# Redesigning a minibinder for a Bacteroides tyrosine phosphatase

The target is a CpsB/CapC family capsule biosynthesis tyrosine phosphatase from Bacteroides, possibly a single domain of it. All structures and outcomes here are computed predictions, with nothing measured.

Target sequence: MILSSLVHTDFQPYLLPNTDAWALPEDKALDLLAYLEQQGVRQIYCVPPVKVENEGNASSFLKDAFQYLQQQYSGNISLRLSARYRLDEGFPALLEKGDLLAIGGGKELLVDVSPLKQPEGLSEMIHAICRSGYIPVLMQPERSLYWGTEDYLHLRESGCRLMLNLYSLFGYNGDGALNYSRMLLKK

Starting binder: MVFEVENGEFPLYLYAEPIPFRNESEYARFVRRIDRHSTVRLPRFRPGGHVPVSVTLALLDEVRPRL

Modelled complex:
């Protein structure tokens, strides 16, 4: 089976002002959008991080920031709002309230884990996401320093889809992430 | 950019992380790491630049034989 691609879709964590320490001011965000349009990008999901360290990124705040950017943007890229949800102690409450911004027609939920600390109750959170009708998409699992091969297999069996960083396959995130990402592709 | 890899029972996605290179030093580190594992030519640093889509596609083409 051959690679199927969303070549025209990009994920951007830094486009919404005040949603992250690296977030661009408005004028630079608009400049980036013009550049990406020139490069052939047709759709962008804004995916600001939502985690306990940045409780200010509630969905209502993200929607306001997104609406403002959308009002200023006059180009041809389809802008969409989502988030990158850290599977931490604050996440279960968001799921329970139904306060989540998904992708993939509302079915796919972008999630991540701390690269440094194994999350408590990860399996329970993954199952809860699935029971809620979402497909959890775990971003950059190859960067977690605390996982081995059996952990990756368990995630797959729990119904989690994996999203690897392309540059990990080329060593950008170190030898550990290189080895794990290549192993995951072969399976 | 996001790419879906179909390799049987369990689909994977590949994600080209949008890295906002702030200076030439950050970009040079990216280049050094990529160069050890790729034959794709990487362009010169441009302020405020991201990895060009053409480079991302070339890297993806290098991945295809490994699938």

The 67-residue binder has two strands and two helices. Its first strand lies along the target's N-terminal stretch. Its second pairs with the target's backbone from Leu162 to Leu166, laying binder Tyr13 and Tyr15 against target Met163. The helices and nearby loops gather around target Tyr167, Phe170 and Tyr172. Each step makes several replacements in the running best, initially this design, so individual effects can only be inferred.

## Step 1: F3G and Y15E

Binder Phe3 rests on target Val7, and binder Tyr15 lies against target Phe11, Met139 and Met163.

The new design ranks far worse. Gly3 only grazes the target. Glu15 keeps the strand pairing and hydrogen-bonds to target Gln140 and Asn165, but loses Phe11. A carboxylate among methionines is probably a poor substitute for a ring, and glycine may also loosen the first strand.

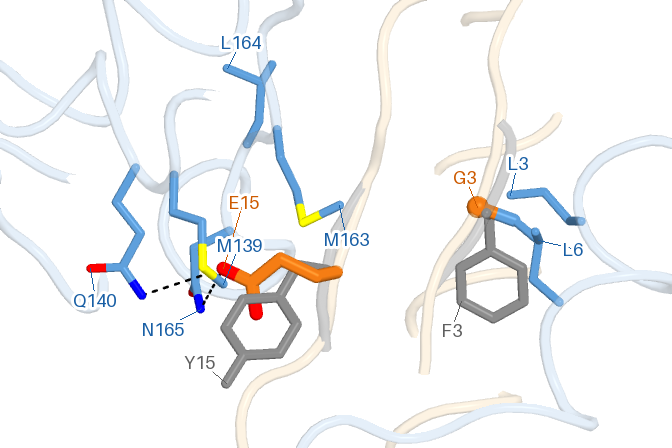
Y15E and F3G near target Leu6, Met139 and Met163, with old side chains gray, new ones orange and target residues blue. Each close-up shows one of several predicted models, with close polar atoms joined by dashes; some don't hold up in repeat predictions, and the text doesn't count them.

## Step 2: E6H, L14F and A16E

Binder Leu14 contacts target Leu164. Glu6 just brushes the target's N-terminus, and Ala16 sits lightly by target Asp10, Leu166 and Tyr167.

Predicted binding is sharply reduced. Contacts do appear: His6 pairs with the backbone of target Ile2, Phe14 reaches target Leu169 and Leu185, and Glu16 hydrogen-bonds to target Tyr167. However, binder Tyr13 loses its hydrogen bonds to target Glu108 and Arg161, suggesting that the added bulk shifts the strand.

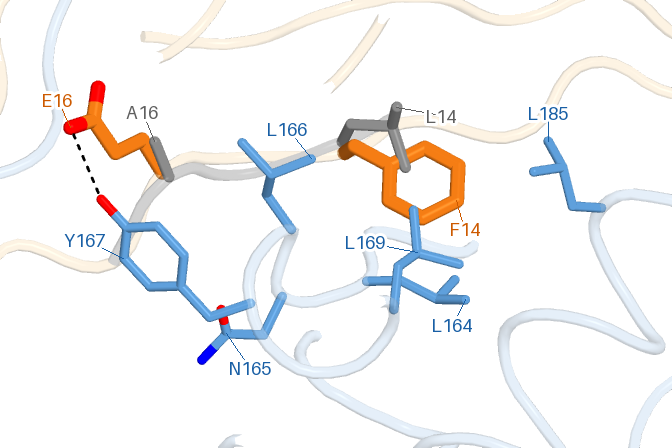
L14F and A16E beside target Leu164, Tyr167, Leu169 and Leu185.

## Step 3: M1K and Y13M

Binder Met1 touches target Val7. Binder Tyr13 lies across target Val137, Arg161 and Met163, hydrogen-bonding to Glu108 and Arg161.

The pair is predicted to weaken binding. Met13 preserves the packing and backbone pairing but has no hydroxyl for those side-chain bonds, while Lys1 lets go of Val7. The site at position 13 seems to suit a hydrophobic body with a polar tip.

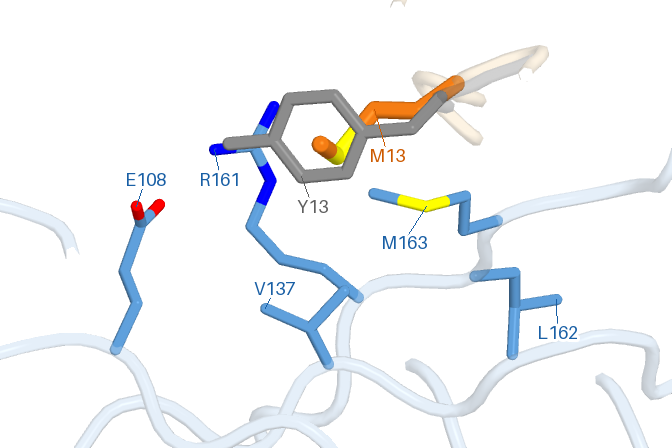
Y13M among target Glu108, Val137, Arg161 and Met163.

## Step 4: F3V, E4R and P20H

In the binder, Phe3 contacts target Val7, Glu4 pairs with target Ser4, and Pro20 leans on target Tyr14.

Predicted binding is essentially unchanged. Val3 makes only glancing contact and His20 nothing lasting, so the old packing looks dispensable. Arg4 keeps the bond to Ser4 despite the charge reversal, as expected for a backbone interaction.

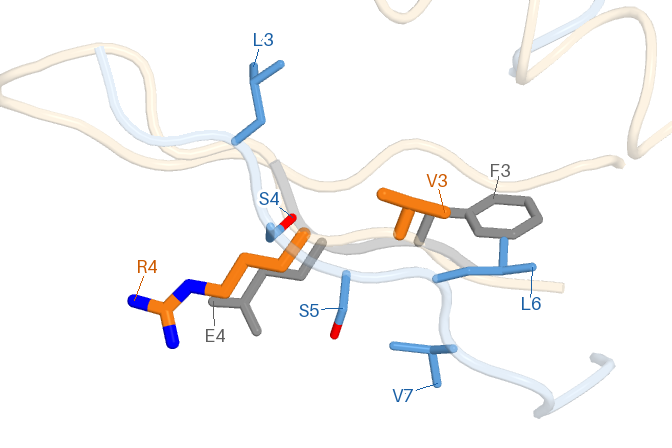
E4R and F3V along target Leu3 to Val7.

## Step 5: F3W, E62Y and L67D

Binder Phe3 sits on target Val7, Glu62 on target Phe170, and the terminal Leu67 on target Leu185.

This version ranks worse. Trp3 contacts target Ser5 instead, Tyr62 stays on Phe170, and Asp67 has no stable partner. Putting a charge where two leucines met is a plausible cost, though either new ring could contribute.

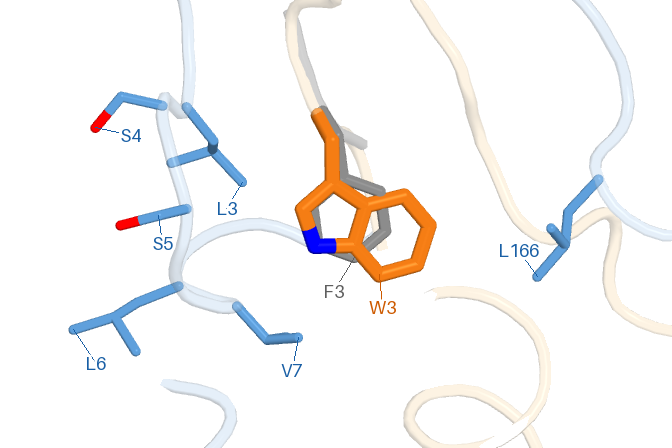
F3W near target Ser5, Leu6 and Val7.

## Step 6: F30L and L59Y

Binder Phe30 spans target Tyr167 and Tyr172, while Leu59, on the other helix, spans target Tyr167 and Phe170.

The replacements are predicted to weaken binding greatly. Leu30 retains only Tyr172, and Tyr59 finds no additional partner. Binder Glu17 also comes off Tyr167. The fit around this tyrosine may be too close to tolerate shrinking one neighbour and enlarging another.

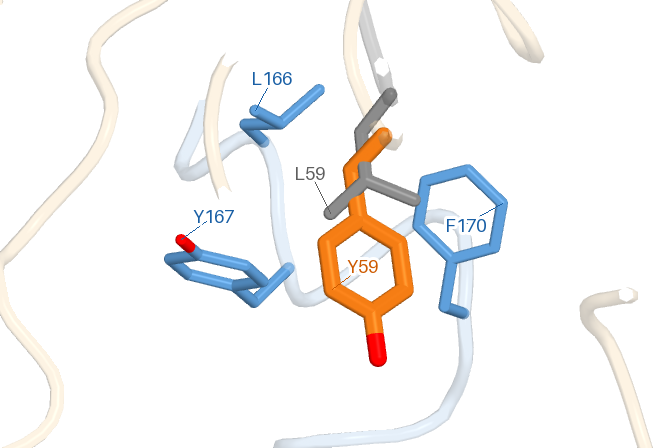
L59Y next to target Leu166, Tyr167 and Phe170.

## Step 7: Y15Q, E17K and R33W

Binder Tyr15 covers target Phe11, Met139 and Met163. Glu17 hydrogen-bonds to target Asn165 and touches Tyr167, and Arg33 lies on target Tyr172, bonding to its backbone.

The result ranks far worse, and the model cannot place the binder reliably. There are therefore no new contacts to interpret. Losing the ring at position 15 echoes step 1, but the other replacements could matter as much.

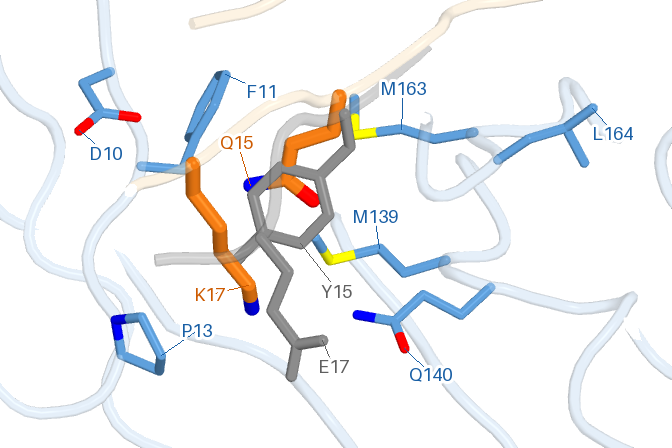
Y15Q and E17K with target Phe11, Met139, Gln140 and Met163.

## Step 8: E6D, F30Y and L60Y

Binder Glu6 skims the target's N-terminus, Phe30 meets target Tyr167 and Tyr172, and Leu60 meets target Leu3.

Predicted binding drops steeply. Asp6 holds no contact, Tyr60 leaves Leu3, and the first strand loses backbone bonds to target Ser4 and Thr9. Tyr30 loses target Tyr167, just as Leu30 did, hinting that the site suits phenylalanine's particular size and nonpolar edge.

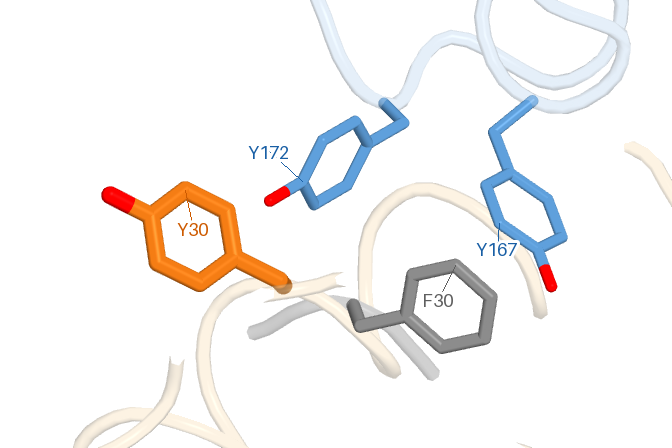
F30Y beside target Tyr167 and Tyr172.

## Step 9: Y15W and R46E

Binder Tyr15 sits against target Phe11, Met139 and Met163. Binder Arg46 has no lasting contact with the target.

Predicted binding is improved, and both replacements enter the running best. Trp15 keeps the old contacts, adds target Pro13 and Gln140, and hydrogen-bonds to the backbone of Phe11. Indole offers a broader surface and an NH donor, which probably explains the gain and fits the poor results with glutamate and glutamine. Glu46 stays clear of the interface, though an indirect effect is possible.

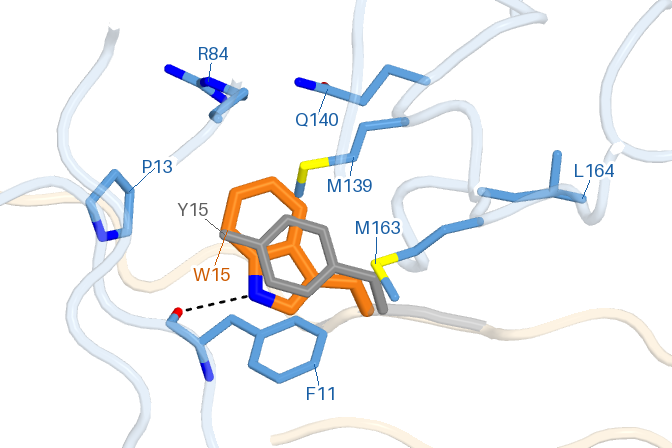
Y15W among target Phe11, Pro13, Met139, Gln140 and Met163.

## Step 10: E6F, F10Y and H50R

All three sit in binder loops. Glu6 grazes target Met1, Phe10 rests on target Arg156, and His50 on target Leu32.

The design ranks about level with the running best, which is retained. Each new side chain keeps its predecessor's partner, so these peripheral sites appear fairly permissive.

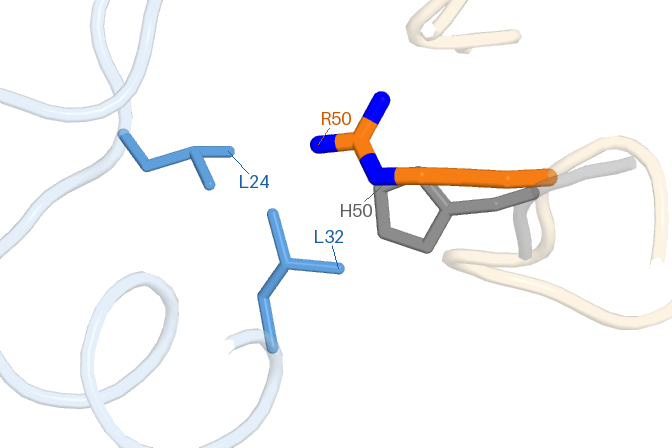
H50R near target Leu24 and Leu32.

## Step 11: I19M and V51I

Binder Ile19 touches target Tyr167 and Tyr172, and binder Val51 also touches Tyr167.

Although chemically conservative, the pair is predicted to weaken binding. Met19 keeps both tyrosines, but Ile51 hardly reaches Tyr167, and binder Trp15 loses target Gln140. Shape seems to count here as well as hydrophobicity.

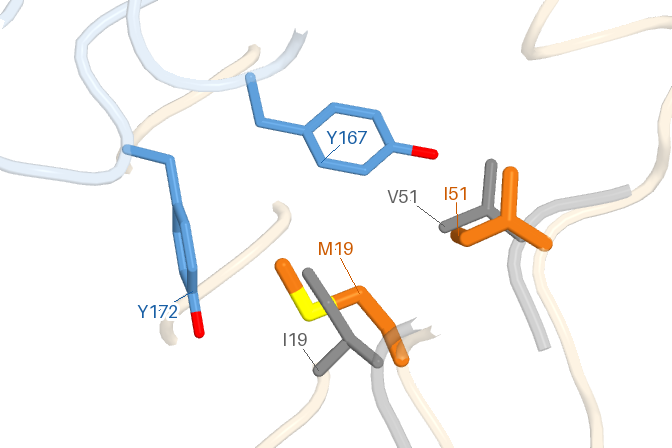
I19M and V51I around target Tyr167 and Tyr172.

## Step 12: M1H, H37M and S38F

The backbone of binder Met1 bonds to target Asp10. Binder His37 contacts target Phe170 and Leu178, and Ser38 sits against Phe170.

This combination ranks much worse. His1 adds contact with target Val7, but Met37 loses Leu178 and Phe38 fails to settle on the target. The space just beyond the first helix may only accommodate a small residue.

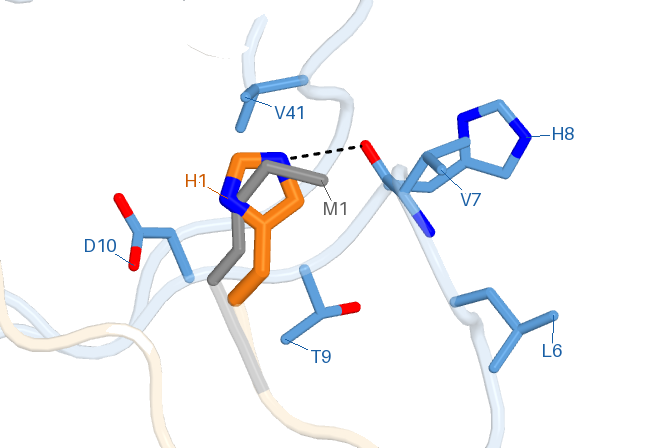
M1H near target Val7, Thr9, Asp10 and Val41.

## Step 13: E9P, L12I and R64A

Binder Leu12 lies on target Leu162, Leu164 and Leu185. In the running best, neither Glu9 nor Arg64 holds a target contact.

The set is predicted to strengthen binding, and all three replacements are carried forward. Ile12 trades Leu162 for target Arg156, which now also hydrogen-bonds to binder Asn7 and the backbone of binder Phe10. Pro9 and Ala64 remain off the interface. Proline may stiffen the loop, and β-branched isoleucine suits a strand, but their contributions cannot be separated.

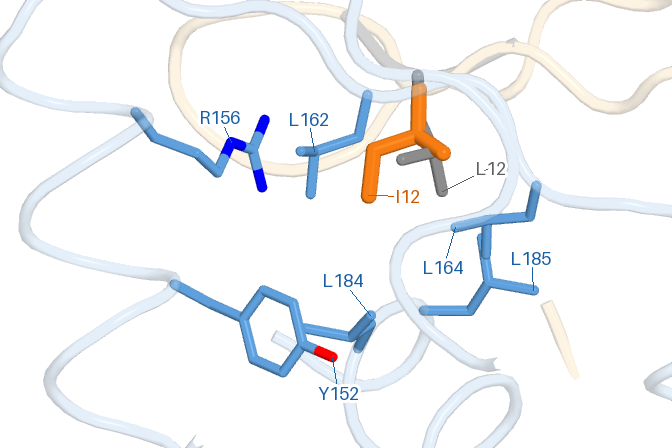
L12I among target Arg156, Leu162, Leu164 and Leu185.

## Step 14: E4A and I19L

Binder Glu4 now only brushes target Leu3, Ser4 and Leu6. Binder Ile19 lies against target Tyr167 and Tyr172.

Predicted binding is reduced. Ala4 remains marginal and Leu19 keeps both tyrosines, so the local contacts explain little. Elsewhere, hydrogen bonds disappear between binder Asn7 and target Arg156, and between binder Glu17 and target Tyr14. Taken with step 11, this may reflect a preference for isoleucine's shape at position 19.

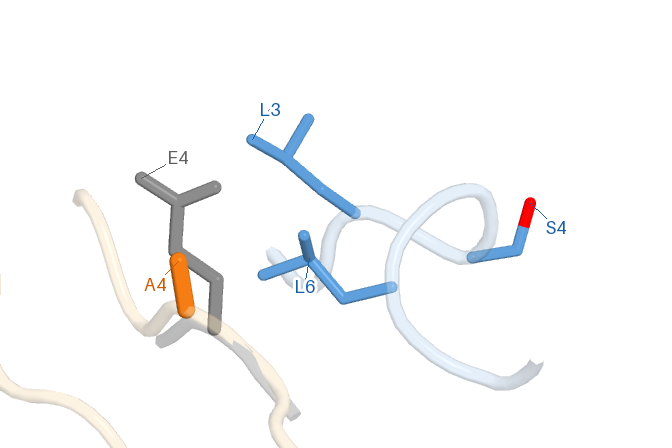
E4A beside target Leu3, Ser4 and Leu6.

## Step 15: S38F and E62V

Both binder residues border target Phe170, Ser38 closely and Glu62 only faintly.

The variant ranks far below the running best. Val62 packs against Phe170, but Phe38 again finds no stable contact, and binder Asn7 and Ile12 lose target Arg156. A second large setback involving S38F, with different companions, strengthens the suspicion that a ring does not fit there.

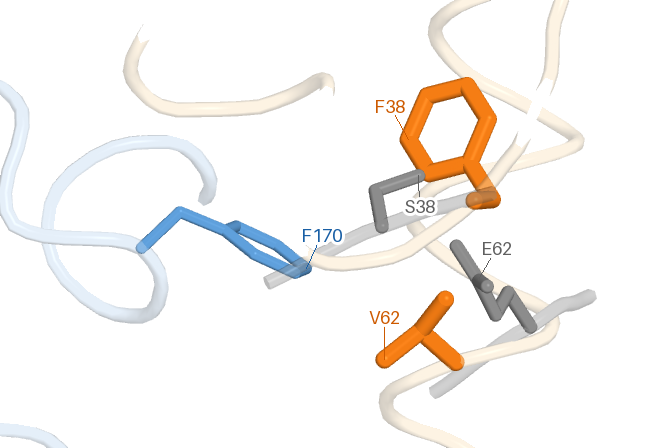
S38F and E62V at target Phe170, with the old binder superimposed on the new pose.

## Step 16: E4A and R33M

Binder Glu4 lightly touches the target around Ser4. Binder Arg33 lies along target Tyr172 and hydrogen-bonds to its backbone.

These replacements are predicted to weaken binding. Met33 contacts target Gly171 and Tyr172 but cannot donate arginine's hydrogen bond, a likely cost. Ala4 gains a backbone bond to target Ser4, yet it also appeared in step 14, and the same bonds from binder Asn7 and Glu17 vanish, so it may share responsibility.

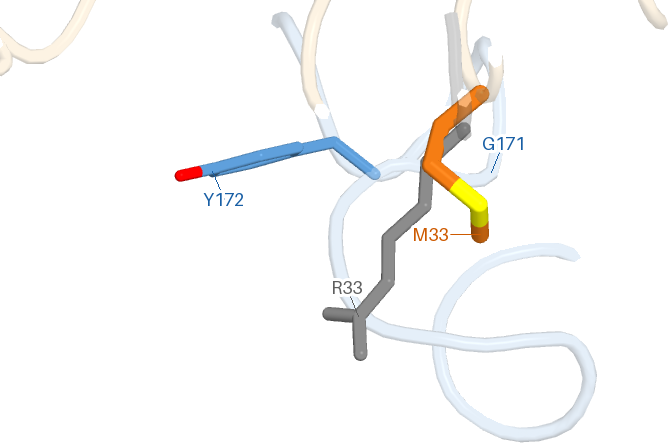
R33M next to target Gly171 and Tyr172.

## Step 17: V2A and R22H

Binder Val2 sits against target Phe11 and Met163, and binder Arg22 rests on target Trp22.

The design ranks worse. Ala2 gains a backbone bond to target Thr9 but no longer reaches Met163, and His22 loses the tryptophan. Both side chains are shorter than before, so reduced coverage is a reasonable explanation.

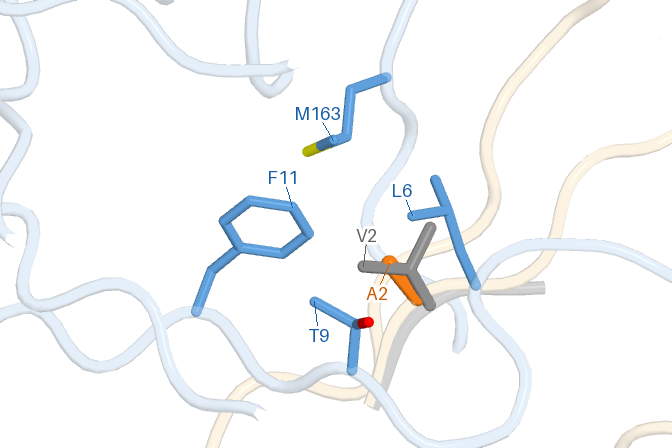
V2A near target Thr9, Phe11 and Met163.

## The final design

The best design overall comes from step 13 and carries E9P, L12I, Y15W, R46E and R64A. It ranks far better than the start, and its interface is predicted with confidence.

Final binder: MVFEVENGPFPIYLWAEPIPFRNESEYARFVRRIDRHSTVRLPRFEPGGHVPVSVTLALLDEVAPRL

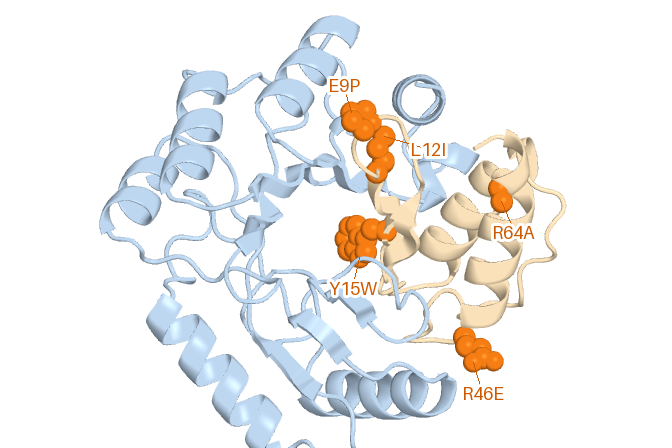
The whole final complex, target pale blue and binder pale orange, with side chains that differ from the start shown as orange spheres.

## What this target wants

The predictions favor a binder strand paired with target Leu162 to Leu166. Position 15 does best with tryptophan, which covers target Phe11, Pro13, Met139 and Met163 and donates a hydrogen bond. Position 13 suits tyrosine, whose hydroxyl can reach target Glu108 and Arg161. Aliphatic Ile12 and Leu14 face target Leu164 and Leu185, while the preceding loop bonds to target Arg156.

Around target Tyr167, Phe170 and Tyr172, the predictions favor the existing close fit of binder Ile19, Phe30, Val51 and Leu59, with Arg33 as a hydrogen-bond donor, His37 reaching target Leu178, and a small residue at 38. Binder positions 6, 10 and 50 appear more forgiving.

Designs rank worse when they include small polar or charged side chains in place of the ring at 15, extra bulk at 14, 16 or 38, reshaped packing around target Tyr167, or shorter residues at 2 and 22. Since every replacement came with others, these preferences remain inferences, best supported where a pattern recurs.